The starting design is a 64-residue minibinder with three helices, the first two of which lie against its target, a nitrogen regulatory protein. All structures and binding effects described here come from computation rather than experiment.

Target sequence: MKFADLLKPEAVKLVTAASSKKRLMHDVADLAESAYDLPSQEIVEALMERETLGPTGVGHGVALPHARIRGLKSVVGAFLALEKPVDFDSVDRQPVDLVFALFAPEEAGVEHLKALALVSRNLREASLCAKLRANRDAATLYTILTEQESVQAA

Starting design: SEEEFRENIEELFEFVREILAEGEVDLAEMFLNDVAEVVEDRPEFRADVEEAEEAIRELREQQQ

Predicted complex (target, then binder):
Amino acid sequence: MKFADLLKPEAVKLVTAASSKKRLMHDVADLAESAYDLPSQEIVEALMERETLGPTGVGHGVALPHARIRGLKSVVGAFLALEKPVDFDSVDRQPVDLVFALFAPEEAGVEHLKALALVSRNLREASLCAKLRANRDAATLYTILTEQESVQAA
Amino acid sequence: SEEEFRENIEELFEFVREILAEGEVDLAEMFLNDVAEVVEDRPEFRADVEEAEEAIRELREQQQ
Repeated sequence: MKFADLLKPEAVKLVTAASSKKRLMHDVADLAESAYDLPSQEIVEALMERETLGPTGVGHGVALPHARIRGLKSVVGAFLALEKPVDFDSVDRQPVDLVFALFAPEEAGVEHLKALALVSRNLREASLCAKLRANRDAATLYTILTEQESVQAA
Repeated sequence: SEEEFRENIEELFEFVREILAEGEVDLAEMFLNDVAEVVEDRPEFRADVEEAEEAIRELREQQQ
């Protein structure tokens, strides 16, 4: 499984800011609706419901909001970068500027968590996050994310 | 297949242990809760869930 399996180019967006965590969830849902033709209101509700079970801000300015969504056939992602970080109740209490949202079919619990682990491992790499933060262009962000491939020959 | 399911679950527990080894206790608990839900009807994984829960409790106490 690779980022290119999870992410369409149109599911990558850069925004200046979000006024709140809730506004950010709406921005993520709007991105997912645009990219995958998913119902944005249902996405917001599912993301906010998951957040009540515990924060999905995983530290170092990264959030991984995630939920199972009715009608999906596969696990899909949406990436949103903010020029101005927003308070997200992250585990390390730092504001968030890199958001990778994941949406899965209701019956795909294992595949959902495998995707979440993959994304979490990569977005804990400081070098990847530095590249993402240094670029203010959605197409470049997509390229940076989808070129994360291990090469066997070191 | 059943073998693929087991292998995938073992990988998810390995990820929880990686997060715990880095001291990321709250993140580990979130992932473990999600994994525990997926395996809630699989008693062969109960010991793995309980072991991870105990490790989380011990690390939280050390970090107080």

On binder helix 1, Phe5, Asn8, Leu12 and Phe15 follow a target helix past Val110, Leu113, Ala117 and Arg121. Binder Asn8 also hydrogen-bonds to target Lys114, and binder Glu18 forms a salt bridge with target Arg121.

On binder helix 2, Asp26, Leu27 and Met30 meet the target's loop residues Val91, Val58 and Thr56, respectively. Binder Phe31 covers target Leu116 and Ala117, and binder Val38 rests on target Gly109. Between them, binder Asp34 pairs with target Arg50 and hydrogen-bonds to target His66.

## Trial 1: Position 37

What does changing the binder's glutamate 37 to tryptophan do? In silico, the variant matches the starting design, which remains the working design. Both side chains only graze target Arg68 from helix 2, so the large ring finds no new surface to cover.

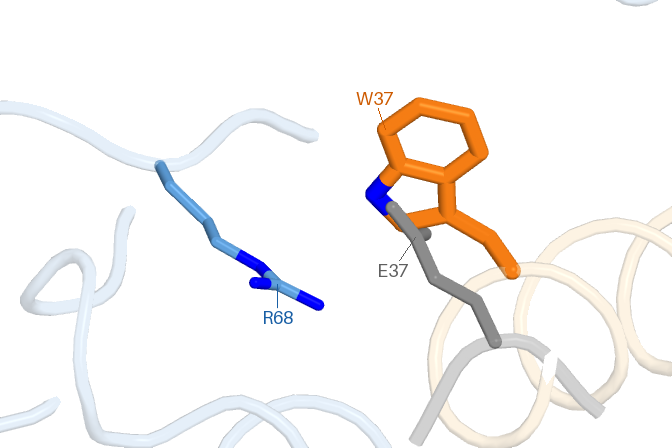
Glutamate 37 to tryptophan near target Arg68, with the old side chain gray, the new one orange and target residues blue. Each close-up shows one of several predicted models, with close polar atoms joined by dashes; some don't hold up in repeat predictions, and the text doesn't count them.

## Trial 2: Positions 14 and 25

How do glutamate 14 to alanine and valine 25 to threonine fare together? The pair outperforms the working design in silico and is carried forward. Neither position has a lasting contact with the target before or after, so contacts do not explain the gain. Alanine may stabilize helix 1, and threonine may suit the start of helix 2, but their effects cannot be separated.

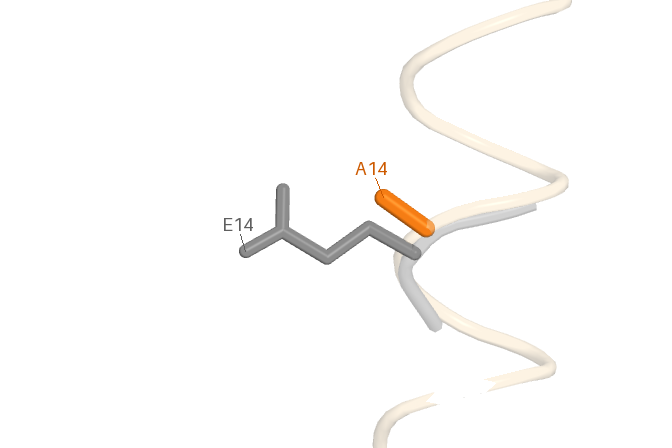
Glutamate 14 to alanine, with no target residue close enough to draw.

## Trial 3: Position 11

Does mutating glutamate 11 to glycine matter? The computed result is about the same, and the mutation is left behind. The glutamate on helix 1 only brushes target Lys114, and losing that touch appears to cost little.

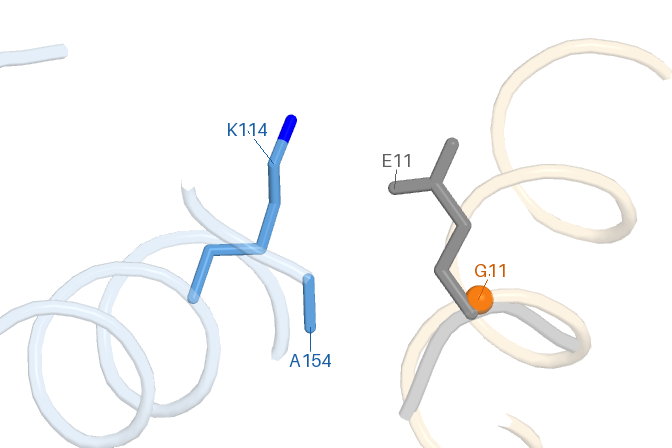
Glutamate 11 to glycine, with target Lys114 and Ala154.

## Trial 4: Position 33

What follows from changing asparagine 33 to threonine? This variant outperforms in silico and becomes the working design. Where asparagine hardly reaches target Leu53 from helix 2, threonine packs against it. Its methyl group probably offers the leucine a better nonpolar partner than the amide does.

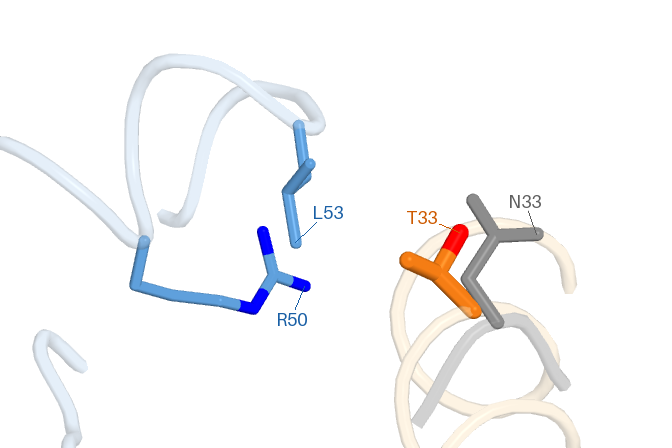
Asparagine 33 to threonine, with target Arg50 and Leu53.

## Trial 5: Positions 19 and 22

What happens with isoleucine 19 to valine and glutamate 22 to aspartate? Together they outperform the working design in silico, and both are kept. Late in helix 1, binder Val19 lightly touches target Arg124, whereas isoleucine has no steady contact. Binder Asp22 retains the salt bridge to that arginine and also packs against it. The shorter side chains may let the arginine settle closer, though neither mutation is tested alone.

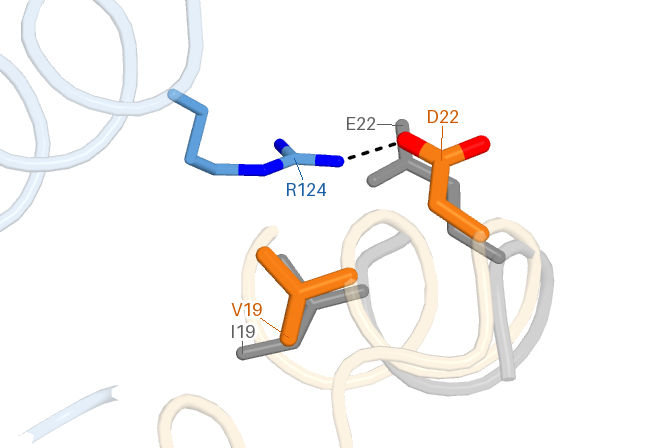
Glutamate 22 to aspartate and isoleucine 19 to valine, with target Arg124.

## Trial 6: Positions 15 and 40

How does the design respond to phenylalanine 15 to tyrosine with glutamate 40 to arginine? It holds level in silico, so the pair is not adopted. Binder Tyr15 keeps the ring's packing on target Ala117 and Arg121, trades packing on target Ser120 for a hydrogen bond, and also bonds to the backbone of target Arg121. The new bonds may only repay the cost of taking a hydroxyl out of water. Binder position 40, in a loop, stays clear of the target.

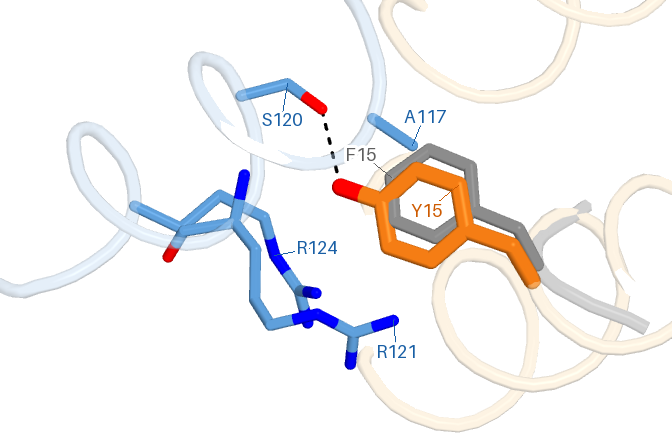
Phenylalanine 15 to tyrosine, with target Ala117, Ser120, Arg121 and Arg124.

## Trial 7: Positions 8 and 19

What comes of asparagine 8 to tyrosine and valine 19 to aspartate? The variant underperforms by a wide margin in silico and is dropped. Binder Tyr8 keeps target Val110 and adds packing on target Lys114, while binder Asp19 turns a light touch on target Arg124 into a salt bridge. However, binder Glu18 loses its own bridge to that arginine, and binder Phe15 loses its packing on target Ser120. Another acid beside binder Glu18 and Asp22 may crowd like charges together, although the bulky tyrosine could also be responsible.

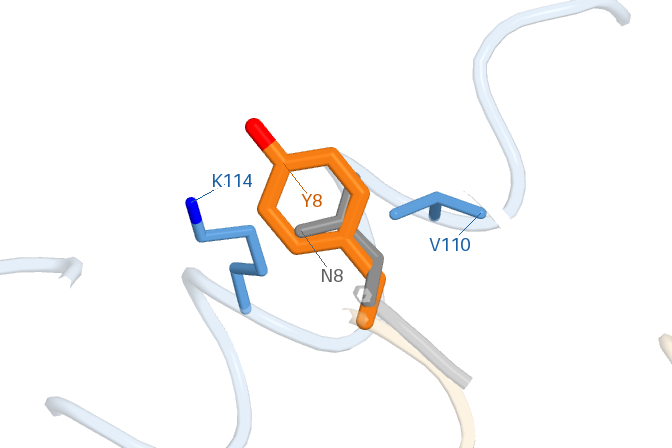
Asparagine 8 to tyrosine, with target Val110 and Lys114.

## Trial 8: Positions 12, 15 and 31

What is the effect of combining leucine 12 to phenylalanine, phenylalanine 15 to tyrosine and phenylalanine 31 to leucine? In silico the combination outperforms the working design, and all three mutations go forward. Binder position 12 keeps target Leu113 and shifts from target Lys114 to Ala117, while binder Tyr15 makes the hydrogen bonds seen in trial 6. Binder position 31 gives up packing on target Leu113, Leu116 and Ala117, and now only skims target Leu116 and Ser120.

Nearby, binder Asp34 moves its packing from target Leu113 to Leu116, and binder Val38 gains target Leu113. Binder Asp22 and Met30 stop packing on target Arg124 and Leu116, respectively. The new ring at position 12 plausibly takes over space vacated at position 31, but no single mutation can take the credit.

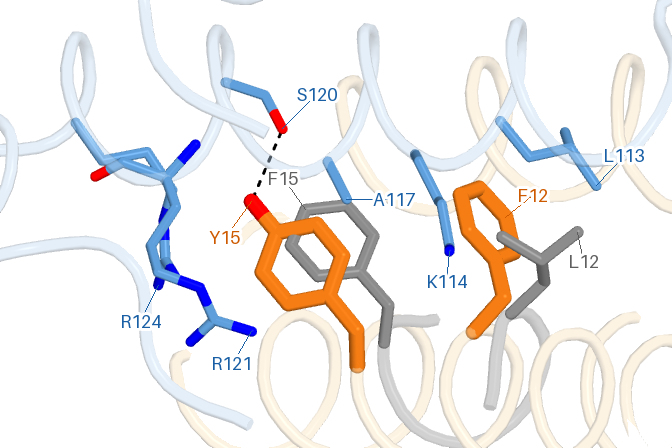
Phenylalanine 15 to tyrosine and leucine 12 to phenylalanine, with target residues including Leu113, Ala117, Ser120 and Arg121.

## Trial 9: Positions 8 and 26

Do asparagine 8 to aspartate and aspartate 26 to glycine shift the result? The variant ties with the working design in silico and is set aside. Binder Asp8 stays on target Val110 and adds packing and a salt bridge with target Lys114, while binder Ile9 also reaches target Val110. Binder Gly26 loses most of the aspartate's contact with target Val91. From this trial alone, the effects could be either small or offsetting.

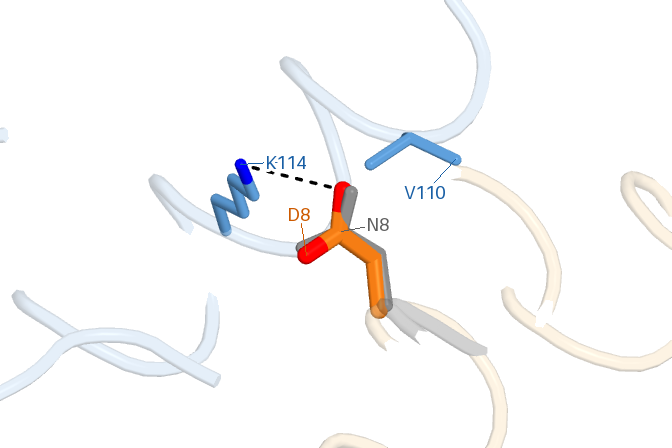
Asparagine 8 to aspartate, with target Val110 and Lys114.

## Trial 10: Position 48

What about aspartate 48 to glutamate? Predicted performance hardly moves, and aspartate stays. The position lies on binder helix 3, where neither acid engages the target.

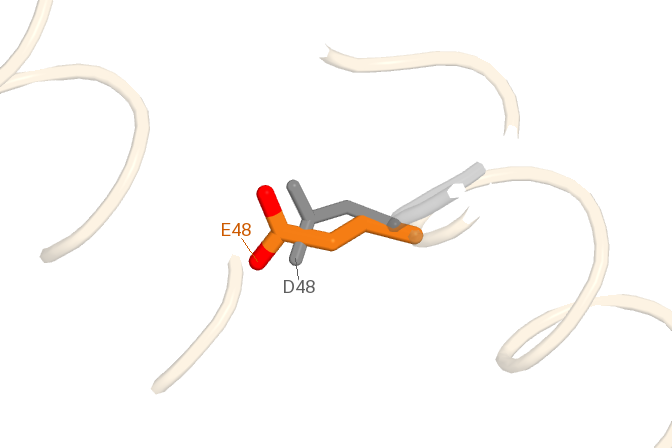
Aspartate 48 to glutamate, with no target residue near enough to show.

## Trial 11: Positions 3, 44 and 62

How do glutamate 3 to glutamine, glutamate 44 to aspartate and glutamine 62 to alanine perform? They are on a par with the working design in silico, and none is kept. Binder position 3 on helix 1 and positions 44 and 62 on helix 3 lack steady target contacts in either form.

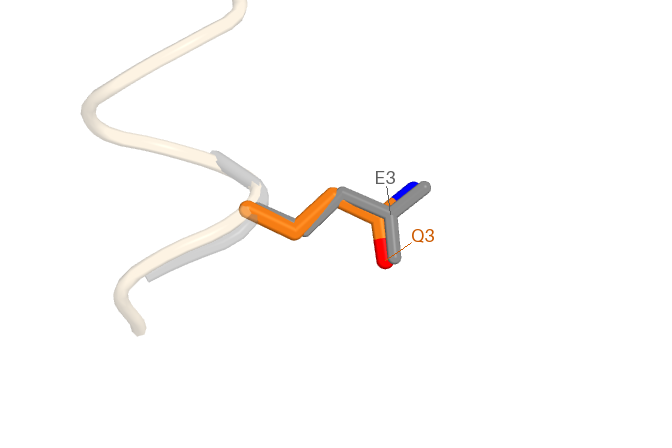
Glutamate 3 to glutamine, with no target residue within drawing range.

## Trial 12: Position 62

What does glutamine 62 to alanine do alone? It makes no clear difference in silico, so the working design stands. The position remains off the interface. A hydrogen bond appears between binder Asp26 and the backbone of target Asp92, without evident benefit.

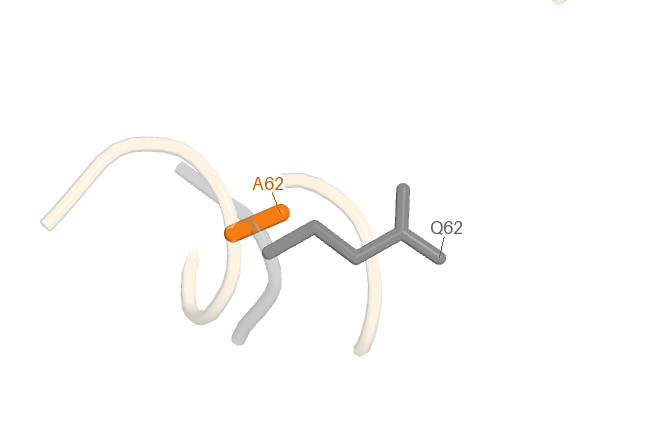
Glutamine 62 to alanine, with no target residue close enough to appear.

## Trial 13: Positions 8 and 51

What if asparagine 8 to aspartate is paired with glutamate 51 to arginine? The computed outcome is again even, and neither is retained. Binder Asp8 once more adds packing and a salt bridge with target Lys114 to its contact with target Val110. The charge reversal on helix 3 brings no target contact.

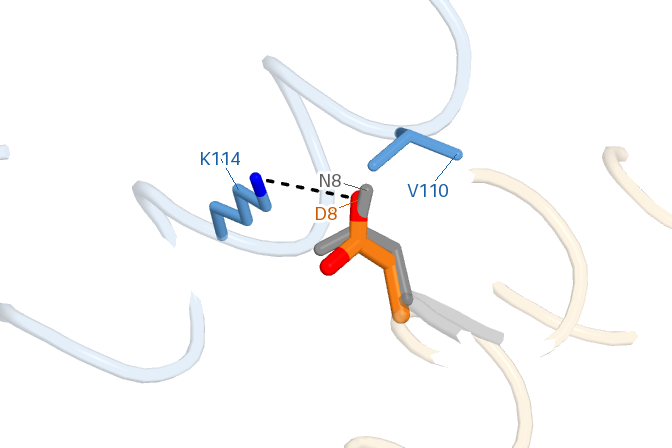
Asparagine 8 to aspartate beside target Val110 and Lys114.

## Trial 14: Positions 11 and 31

Where do glutamate 11 to valine and leucine 31 to phenylalanine lead? This design underperforms in silico and is discarded. The restored ring packs on target Leu116 and Ser120, which leucine only skims, but binder Leu27 loses target Ser120 and binder Glu18 loses its bridge to target Arg124. With binder Phe12 present, a ring at position 31 may overfill the interface. Binder position 11 has no steady target contact either way, yet valine is a weaker helix former and could share the blame.

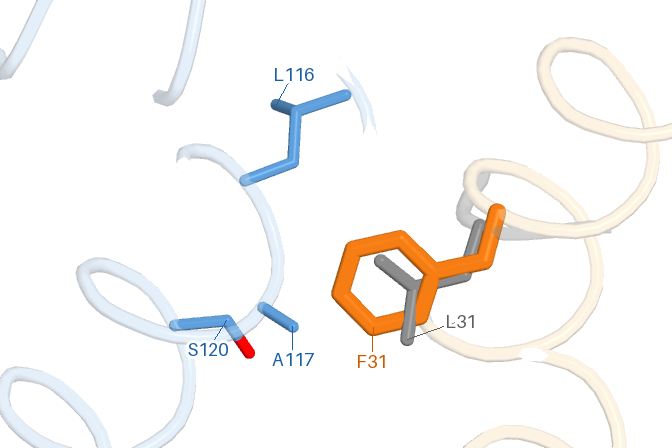
Leucine 31 to phenylalanine, with target Leu116, Ala117 and Ser120.

## Trial 15: Position 26

How does aspartate 26 to glycine fare by itself? It performs much like the working design in silico and is not taken up. Packing on target Val91 fades to a slight touch, which suggests that this contact contributes little.

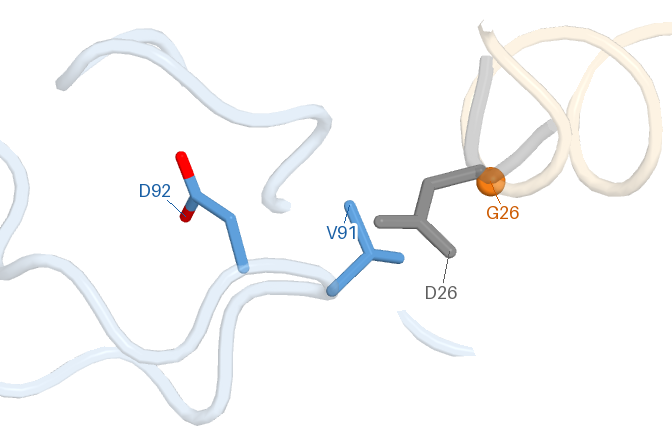
Aspartate 26 to glycine, with target Val91 and Asp92.

## Trial 16: Position 8

And asparagine 8 to aspartate on its own? The prediction is essentially unchanged, so asparagine remains. The packing and salt bridge with target Lys114 return, and binder Ile9 joins position 8 on target Val110. Water may compete well for these charges, leaving little net gain. Together with trial 15, this argues that both effects in trial 9 are small.

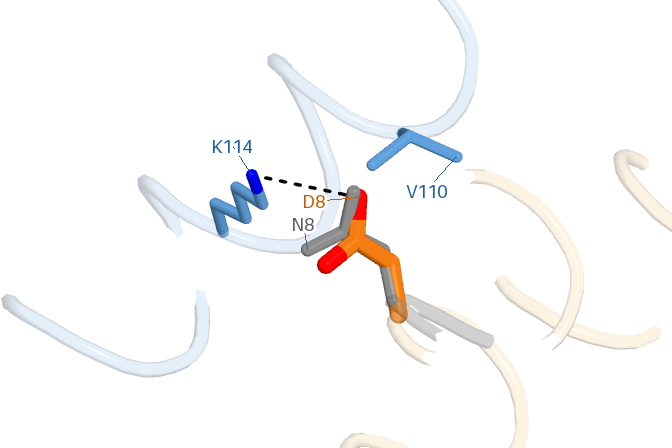
Asparagine 8 to aspartate, shown with target Val110 and Lys114.

## Trial 17: Positions 29 and 60

What results from glutamate 29 to serine and arginine 60 to glutamate? The pair comes out level in silico and is not kept. Neither binder position, on helices 2 and 3 respectively, holds a target contact before or after. Binder Asp26 again bonds to the backbone of target Asp92, to no apparent advantage.

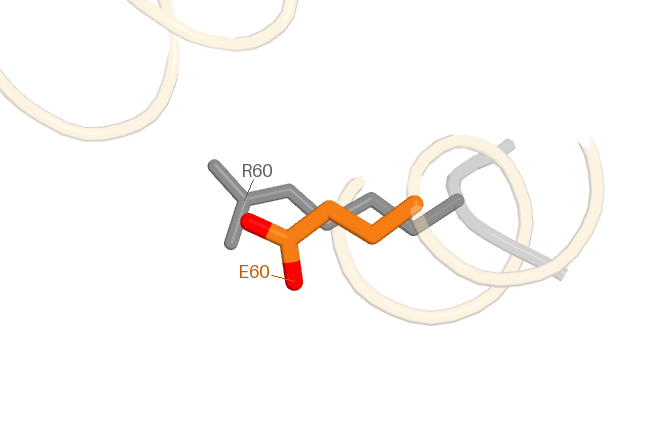
Arginine 60 to glutamate, with no target residue near enough to draw.

## What the target wants

The best design overall is the one from trial 8, which also carries the mutations of trials 2, 4 and 5. It far outperforms the starting design in silico, and its interface is predicted with confidence.

Final design: SEEEFRENIEEFFAYVREVLADGETDLAEMLLTDVAEVVEDRPEFRADVEEAEEAIRELREQQQ

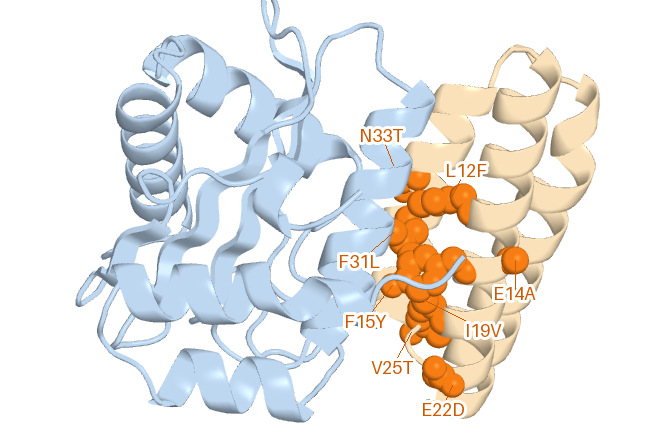
The final complex, with the target pale blue, the binder pale orange and side chains that differ from the start as orange spheres.

The predictions favor nonpolar cover along the target helix bearing Val110, Leu113 and Ala117, supplied by binder Phe5, Phe12, Tyr15, Val35 and Val38. Aromatic rings at binder positions 12 and 15 do well alongside a smaller leucine at 31. Binder Leu27 and Met30 provide hydrophobic packing around target Val58, and threonine at binder position 33, the only gain traced to a single mutation, suits target Leu53.

Around this core, the favored design meets arginines with acids: binder Glu18 pairs with target Arg121 and Arg124, binder Asp22 with target Arg124, and binder Asp34 with target Arg50, while also hydrogen-bonding to target His66. A small nonpolar residue fits at binder position 19.

The predictions give little reward for a salt bridge to target Lys114 or for the mutations tried on helix 3. They disfavor binder Tyr8 with Asp19, and Val11 with Phe31 once Phe12 is present. Both combinations add local contacts while disrupting existing ones at target Ser120 and Arg124.